# A nanobody against a Streptomyces DeoR-like helix-turn-helix protein

The surface this nanobody covers runs from the target's N-terminus along its first helix, across the end of a later helix and the adjoining loop, and out to a glycine-rich tail. The target is a DeoR-like helix-turn-helix domain-containing protein from Streptomyces, possibly just one domain of it.

Target sequence: MPEQITRRGWLLLAIQGEPGPISTGRAEQLLATTPWSCHRNTARKDLRALHRRGLLRAVEANGRRTYTPTITGGGAG

Starting nanobody: QVQLQESGGGLVQAGGSLRLSCAVSGITSSNYNMYWYRQAPGKQRELVAIIFVGVGPFYADSAKGRFTISRDNTKNTVYLQMDNLKPEDTAVYYCNAESNDLDYWGQGTQVTVSS

Every structure and every effect on binding here comes from computation, not experiment. Numbering is sequential along each chain and follows no antibody scheme. Each variant is made from, and compared with, the best design so far, which I call the parent. The starting nanobody, our first parent, cannot be placed reliably on the target.

## CDR2 and the target's tail

Introducing threonine in place of Pro57 leaves the binder's predicted affinity about unchanged. This CDR2 threonine hydrogen-bonds to the backbone of the target's Gly75, including through its own main chain, which has an amide hydrogen that proline lacks. That brings no clear advantage, so Pro57 stays.

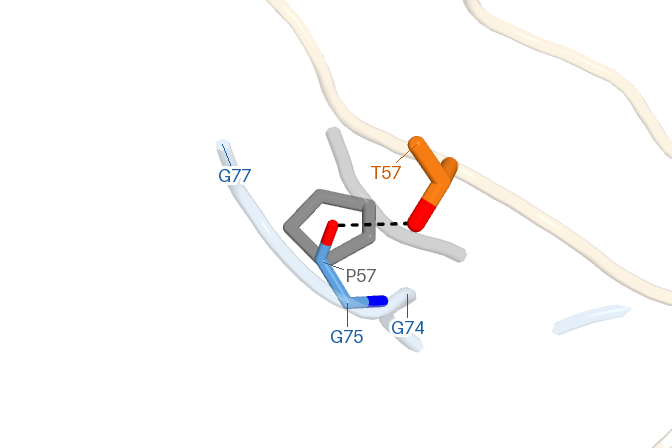
Threonine in place of Pro57 with the target's Gly74, Gly75 and Gly77, in the close-up colours of gray for the old side chain, orange for the new and blue for the target. These views use one predicted model apiece and draw its polar contacts as dashes; only those that persist from model to model count as bonds in the text.

## CDR3 and the target's Arg53

Methionine in place of Asn96, together with glutamine in place of Glu98, pushes predicted binding upward. The nanobody now has a defined position, with Gln98 resting against the target's Arg53 and Met96 just grazing it. Methionine could suit the aliphatic stem of an arginine, but this pair alone cannot tell us which replacement helps. The variant becomes the parent.

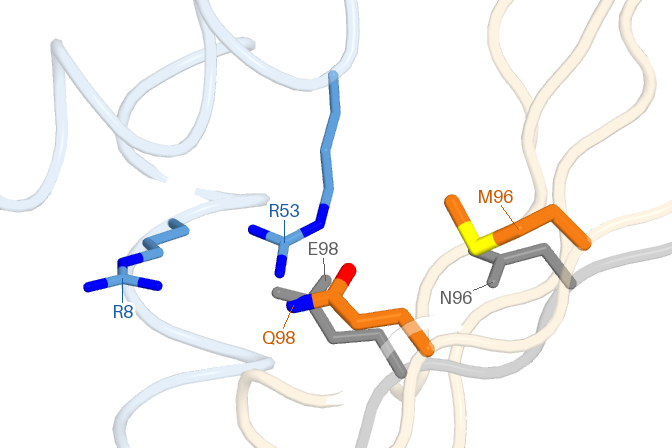
Methionine in place of Asn96 and glutamine in place of Glu98, with the target's Arg8 and Arg53.

## Around the edges of the footprint

The binder bearing histidine in place of Phe58 is predicted to stick far worse than the parent. The CDR2 phenylalanine lies against the target's Leu12 and Leu13 and the stretch from Ile71 to Gly74, bridging helix and tail. With histidine, the binding mode becomes uncertain. A smaller, more polar ring is presumably a poor match for this greasy patch.

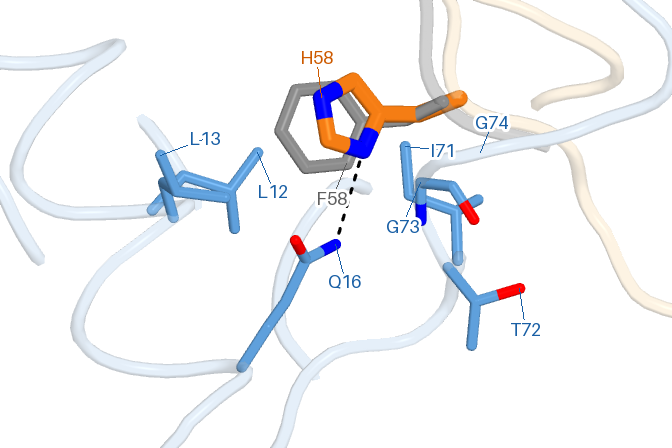
Histidine in place of Phe58, with the target's Leu12, Leu13, Gln16 and Ile71 through Gly74.

Putting asparagine back in place of Met96 sharply decreases predicted affinity, and the complex is no longer well defined. Gln98 is still present, so it cannot deliver the earlier gain alone, and we keep the methionine. Its light touch on the target's Arg53 hardly explains so large an effect; it may also help organize the base of CDR3.

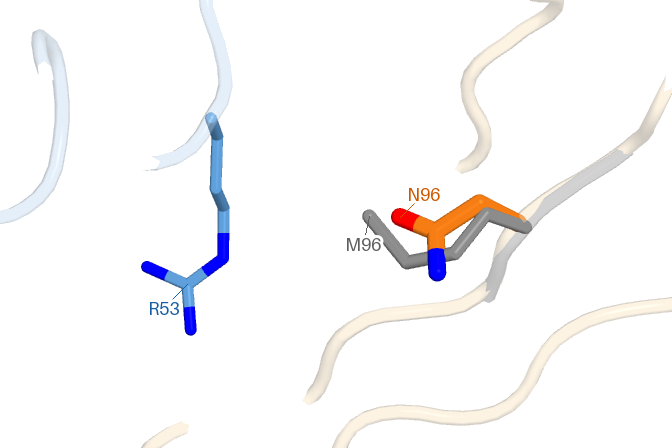
Asparagine in place of Met96, laid onto the parent's pose, with the target's Arg53.

Tyrosine in place of Phe58, combined with aspartate in place of Asn100, drives predicted binding steeply downward. No dependable binding mode remains. The tyrosine adds a hydroxyl to a ring that sat among the target's leucines and Ile71, while the aspartate adds charge where CDR3 brushed the target's Met1, Gln4, Ile5 and Arg53. Either could be responsible.

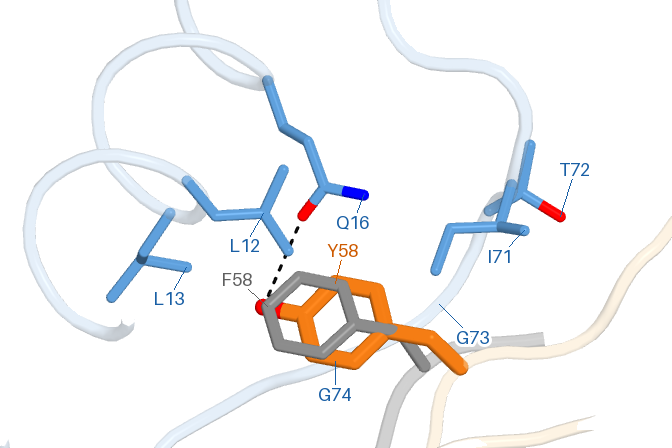
Tyrosine in place of Phe58, with the target's Leu12, Leu13, Gln16 and Ile71 through Gly74.

With tryptophan in place of Phe58 and tyrosine in place of Asp103, the binder is expected to hold far less well than the parent, and it cannot be placed reliably. The indole may be too large for the space between helix and tail. But CDR3's Asp103 also formed salt bridges with the target's Arg52 and Arg53, which tyrosine cannot make, so the causes are entangled.

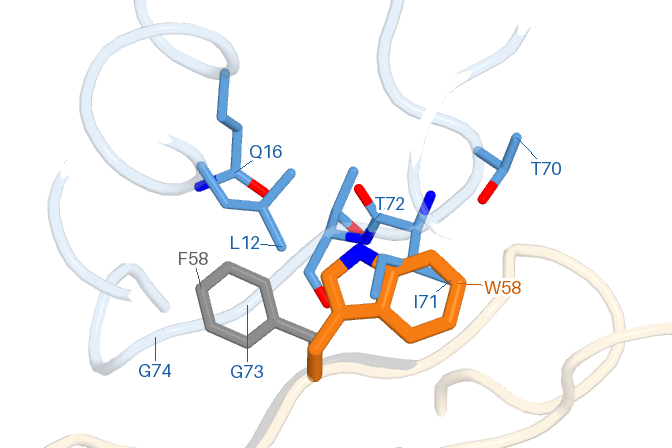
Tryptophan in place of Phe58, laid onto the parent's pose, with the target's Leu12, Gln16 and Thr70 through Gly74.

Introducing threonine in place of Asp103, on its own, greatly lowers predicted affinity. Again the binding mode dissolves. A neutral hydroxyl cannot balance the target's adjacent Arg52 and Arg53 as a carboxylate does, so I infer that the charge matters here. Losing it might also account for the preceding result, without any harm from the tryptophan.

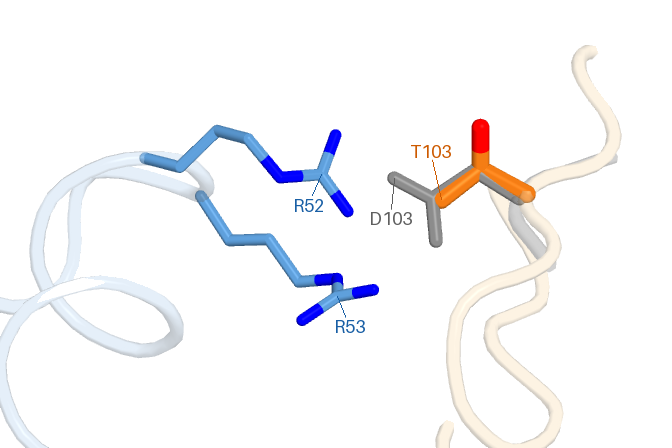
Threonine in place of Asp103, laid onto the parent's pose, with the target's Arg52 and Arg53.

## The target's first helix

Basically, isoleucine in place of Val53 moves predicted binding nowhere. The CDR2 valine leans on the target's Ile5, whereas the isoleucine only skims it. Both are branched and hydrophobic, and the extra carbon apparently finds nothing useful to cover. The parent keeps its valine.

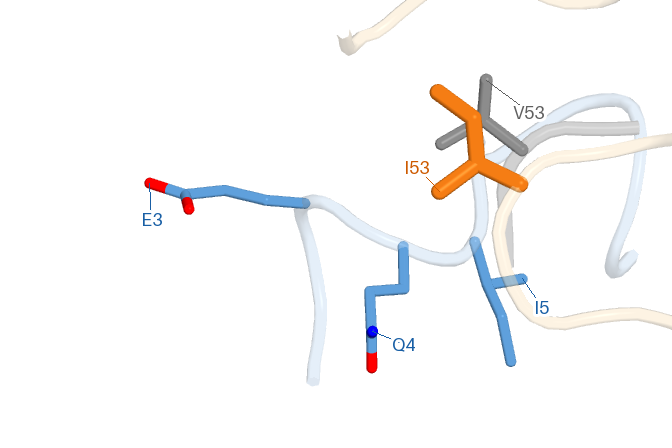
Isoleucine in place of Val53, with the target's Glu3, Gln4 and Ile5.

The binder carrying leucine in place of Phe52 and threonine in place of Asp101 is modelled as binding far worse than the parent. Phe52 covered the target's Gly9, Leu12 and Leu55, and a flat ring suits the helix surface that a glycine leaves open. Asp101 formed salt bridges with the target's Arg8 and Arg53 and a hydrogen bond to its Gln4. The variant has no trustworthy placement, and we cannot assign the loss to either replacement.

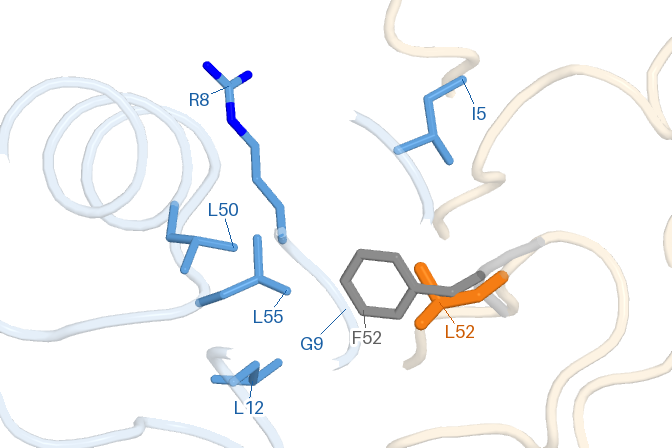
Leucine in place of Phe52, laid onto the parent's pose, with the target's Ile5, Arg8, Gly9, Leu12, Leu50 and Leu55.

## Facing Arg53

Restoring glutamate in place of Gln98 greatly increases predicted affinity. The side chain still lies along the target's Arg53 but now adds a salt bridge, the likeliest source of the gain. CDR2 and its surroundings adjust too: the binder's Ile50 reaches the target's Ile71, Val55 takes over from Val53 against Ile5, Lys64 bonds to the backbone of Gly73, and Phe58 leaves Gly74. This is the new parent. It differs from the start only by Met96, so the methionine deserves the credit for the earlier paired gain.

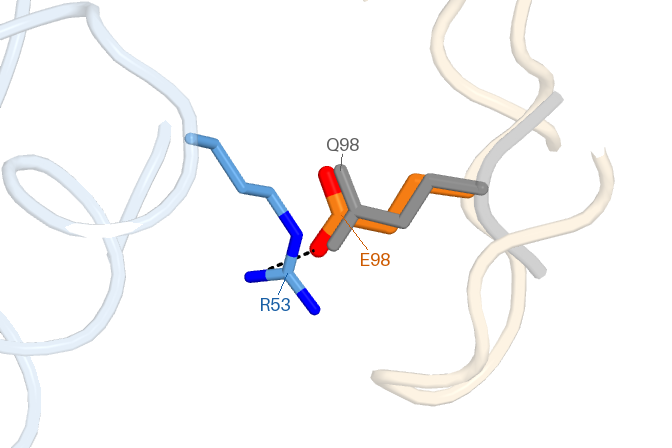
Glutamate in place of Gln98, with the target's Arg53.

## CDR1 and the strand along the tail

Tyrosine in place of Asn33, along with isoleucine in place of Tyr59, sends predicted binding far downward and leaves the placement uncertain. Asn33, in CDR1, only grazed the target's Thr6, and a large ring may not fit there. Tyr59 paired its backbone with the target's Thr72 and lay against Gly74. Isoleucine could in principle keep the backbone bond, though it lacks the flat face. The two effects cannot be separated.

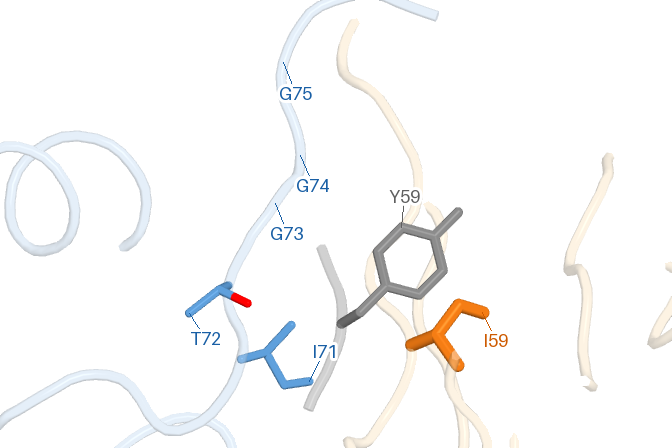
Isoleucine in place of Tyr59, with the target's Ile71 through Gly75.

The binder with glutamine in place of Ser30 is expected to stick about as well as the parent. The serine's hydrogen bond to the target's Glu3 disappears, and the glutamine finds no lasting partner. The bond from the binder's Lys64 to the target's Gly73 goes as well. Neither seems worth much, but with nothing gained, Ser30 stays.

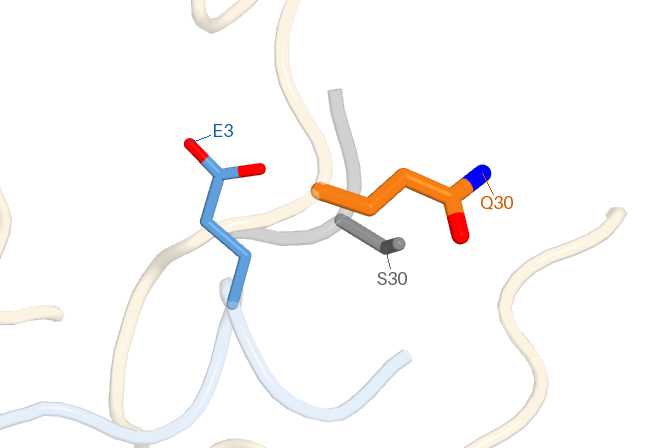
Glutamine in place of Ser30, with the target's Glu3.

Introducing phenylalanine in place of Tyr35 decreases predicted affinity by a wide margin. Either ring sits against the target's Arg53 and Leu55, so the losses appear elsewhere: the binder's Leu47 leaves Ile71, Lys64 releases Gly73, and Asp101 loses its salt bridge to Arg53. The hydroxyl may help hold the interface in register, although the direct contacts do not show how.

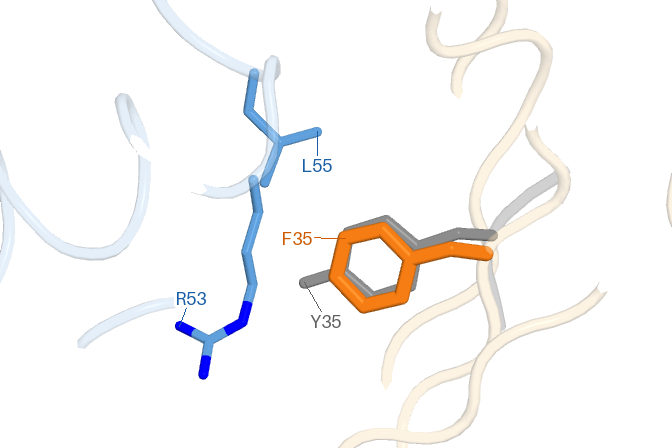
Phenylalanine in place of Tyr35, with the target's Arg53 and Leu55.

## The arginine pair and the rim

Lysine in place of Ser30, paired with serine in place of Asp103, pushes predicted binding downward. Lys30 makes no persistent contact, even with the target's Glu3, the serine's former partner. Ser103 offers the target's Arg53 a hydrogen bond where aspartate had salt bridges to Arg52 and Arg53, and the binder's Asp101 also loses its bridge to Arg53. Given the earlier single replacements, I suspect position 103 more, though lysine is never tested alone.

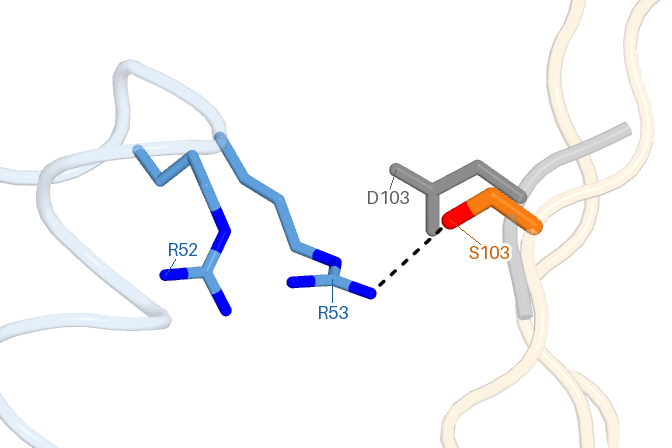
Serine in place of Asp103, with the target's Arg52 and Arg53.

The binder bearing glutamate in place of Pro57 is predicted to stick far worse than the parent. The backbone bond to the target's Gly74 survives. The binder's Phe52 even gains contacts with Arg8 and Leu50, and Val55 a backbone bond to Gly75, while Ile50 loses Ile71 and Lys64 loses Gly73. These exchanges do not explain the size of the drop. Threonine was neutral, albeit in a poorly placed parent, so charge may matter more than the missing proline ring.

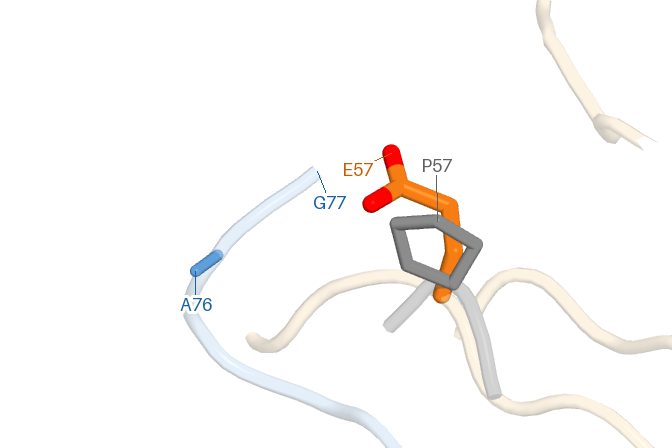
Glutamate in place of Pro57, with the target's Ala76 and Gly77.

## The target's N-terminal end

Introducing leucine in place of Gly54 raises predicted affinity. The CDR2 glycine scarcely reached the target's Ile5, whereas leucine settles against Glu3, Gln4 and Ile5, probably covering surface that was left bare. The gain comes even though the binder's Asp103 gives up its salt bridge to the target's Arg52. Leu54 joins the parent.

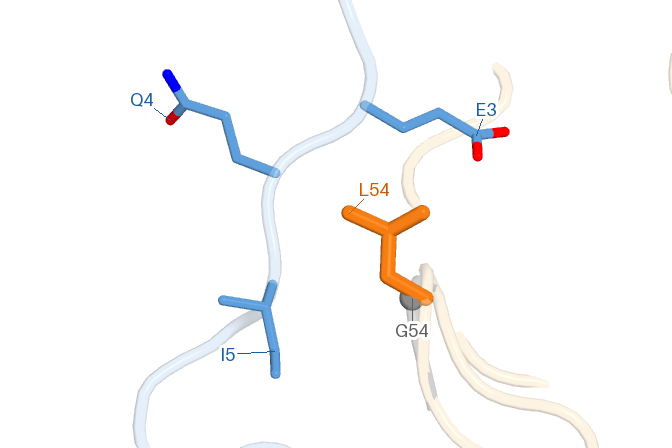
Leucine in place of Gly54, with the target's Glu3, Gln4 and Ile5.

Tryptophan in place of Asp101 moves predicted binding upward, and it is carried forward. The aspartate's salt bridges to the target's Arg8 and Arg53 vanish, as does its backbone hydrogen bond to Arg53, and the tryptophan makes no sustained target contact. Meanwhile the binder's Asn33 comes to rest on the target's Ile5 and bonds to its backbone. Leu54 shifts from Glu3 toward Met1, Val53 also leaves Glu3, and Phe52 leaves Leu12. The benefit looks indirect, perhaps through a reshaped CDR3. It also casts suspicion on Leu52 in the earlier pair, though threonine at 101 need not behave like tryptophan.

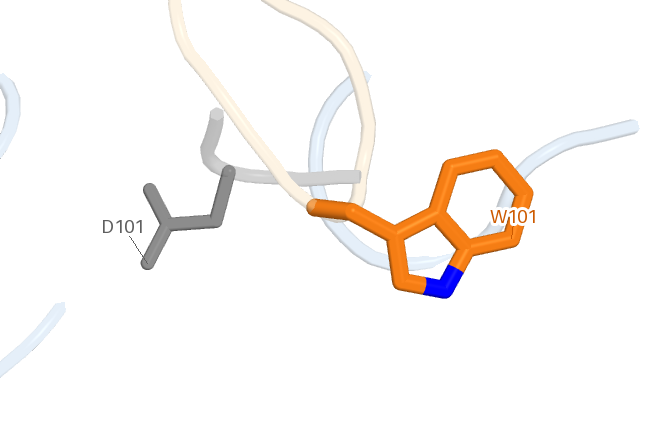
Tryptophan in place of Asp101, with the parent laid onto the new pose and no target residue near enough to draw.

## What this target wants

The best design has leucine in place of Gly54, methionine in place of Asn96 and tryptophan in place of Asp101. Its modelled interface is well defined, and it is predicted to bind far better than the start.

Final nanobody: QVQLQESGGGLVQAGGSLRLSCAVSGITSSNYNMYWYRQAPGKQRELVAIIFVLVGPFYADSAKGRFTISRDNTKNTVYLQMDNLKPEDTAVYYCMAESNWLDYWGQGTQVTVSS

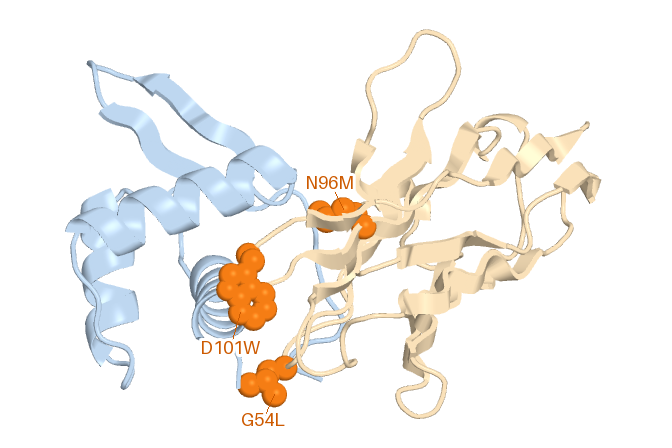
The whole final complex, with the target pale blue, the binder pale orange and the side chains that differ from the start as orange spheres.

The predictions favor a binder that surrounds the target's Arg53, with carboxylates at positions 98 and 103, methionine at 96 and tyrosine at 35. The binder's framework Tyr37, never varied, also rests on that arginine and bonds to its backbone.

They also favor a hydrophobic CDR2. Phe58 spans the target's Leu12, Gln16 and Ile71 through Gly73, Phe52 covers Gly9 and Leu55, and Leu54 reaches the N-terminus. The binder's Leu47, Ile50 and Val55 extend this face. Backbone bonds from Pro57 and Tyr59 hold the target's tail, while Asn33 and Asn100 bond to the backbone at the start of its first helix. The case for retaining Phe52, Tyr59, Asn33 and Asn100 is less secure, since they are only replaced alongside other residues.

On these predictions, avoid neutralizing positions 98 or 103, removing the hydroxyl of Tyr35, or putting glutamate at 57, histidine at 58 or asparagine at 96. Positions 30 and 53 accept the modest single changes tried. Not every salt bridge needs preserving either: at 101, the models prefer a tryptophan with no lasting target contact to an aspartate paired with the target's arginines.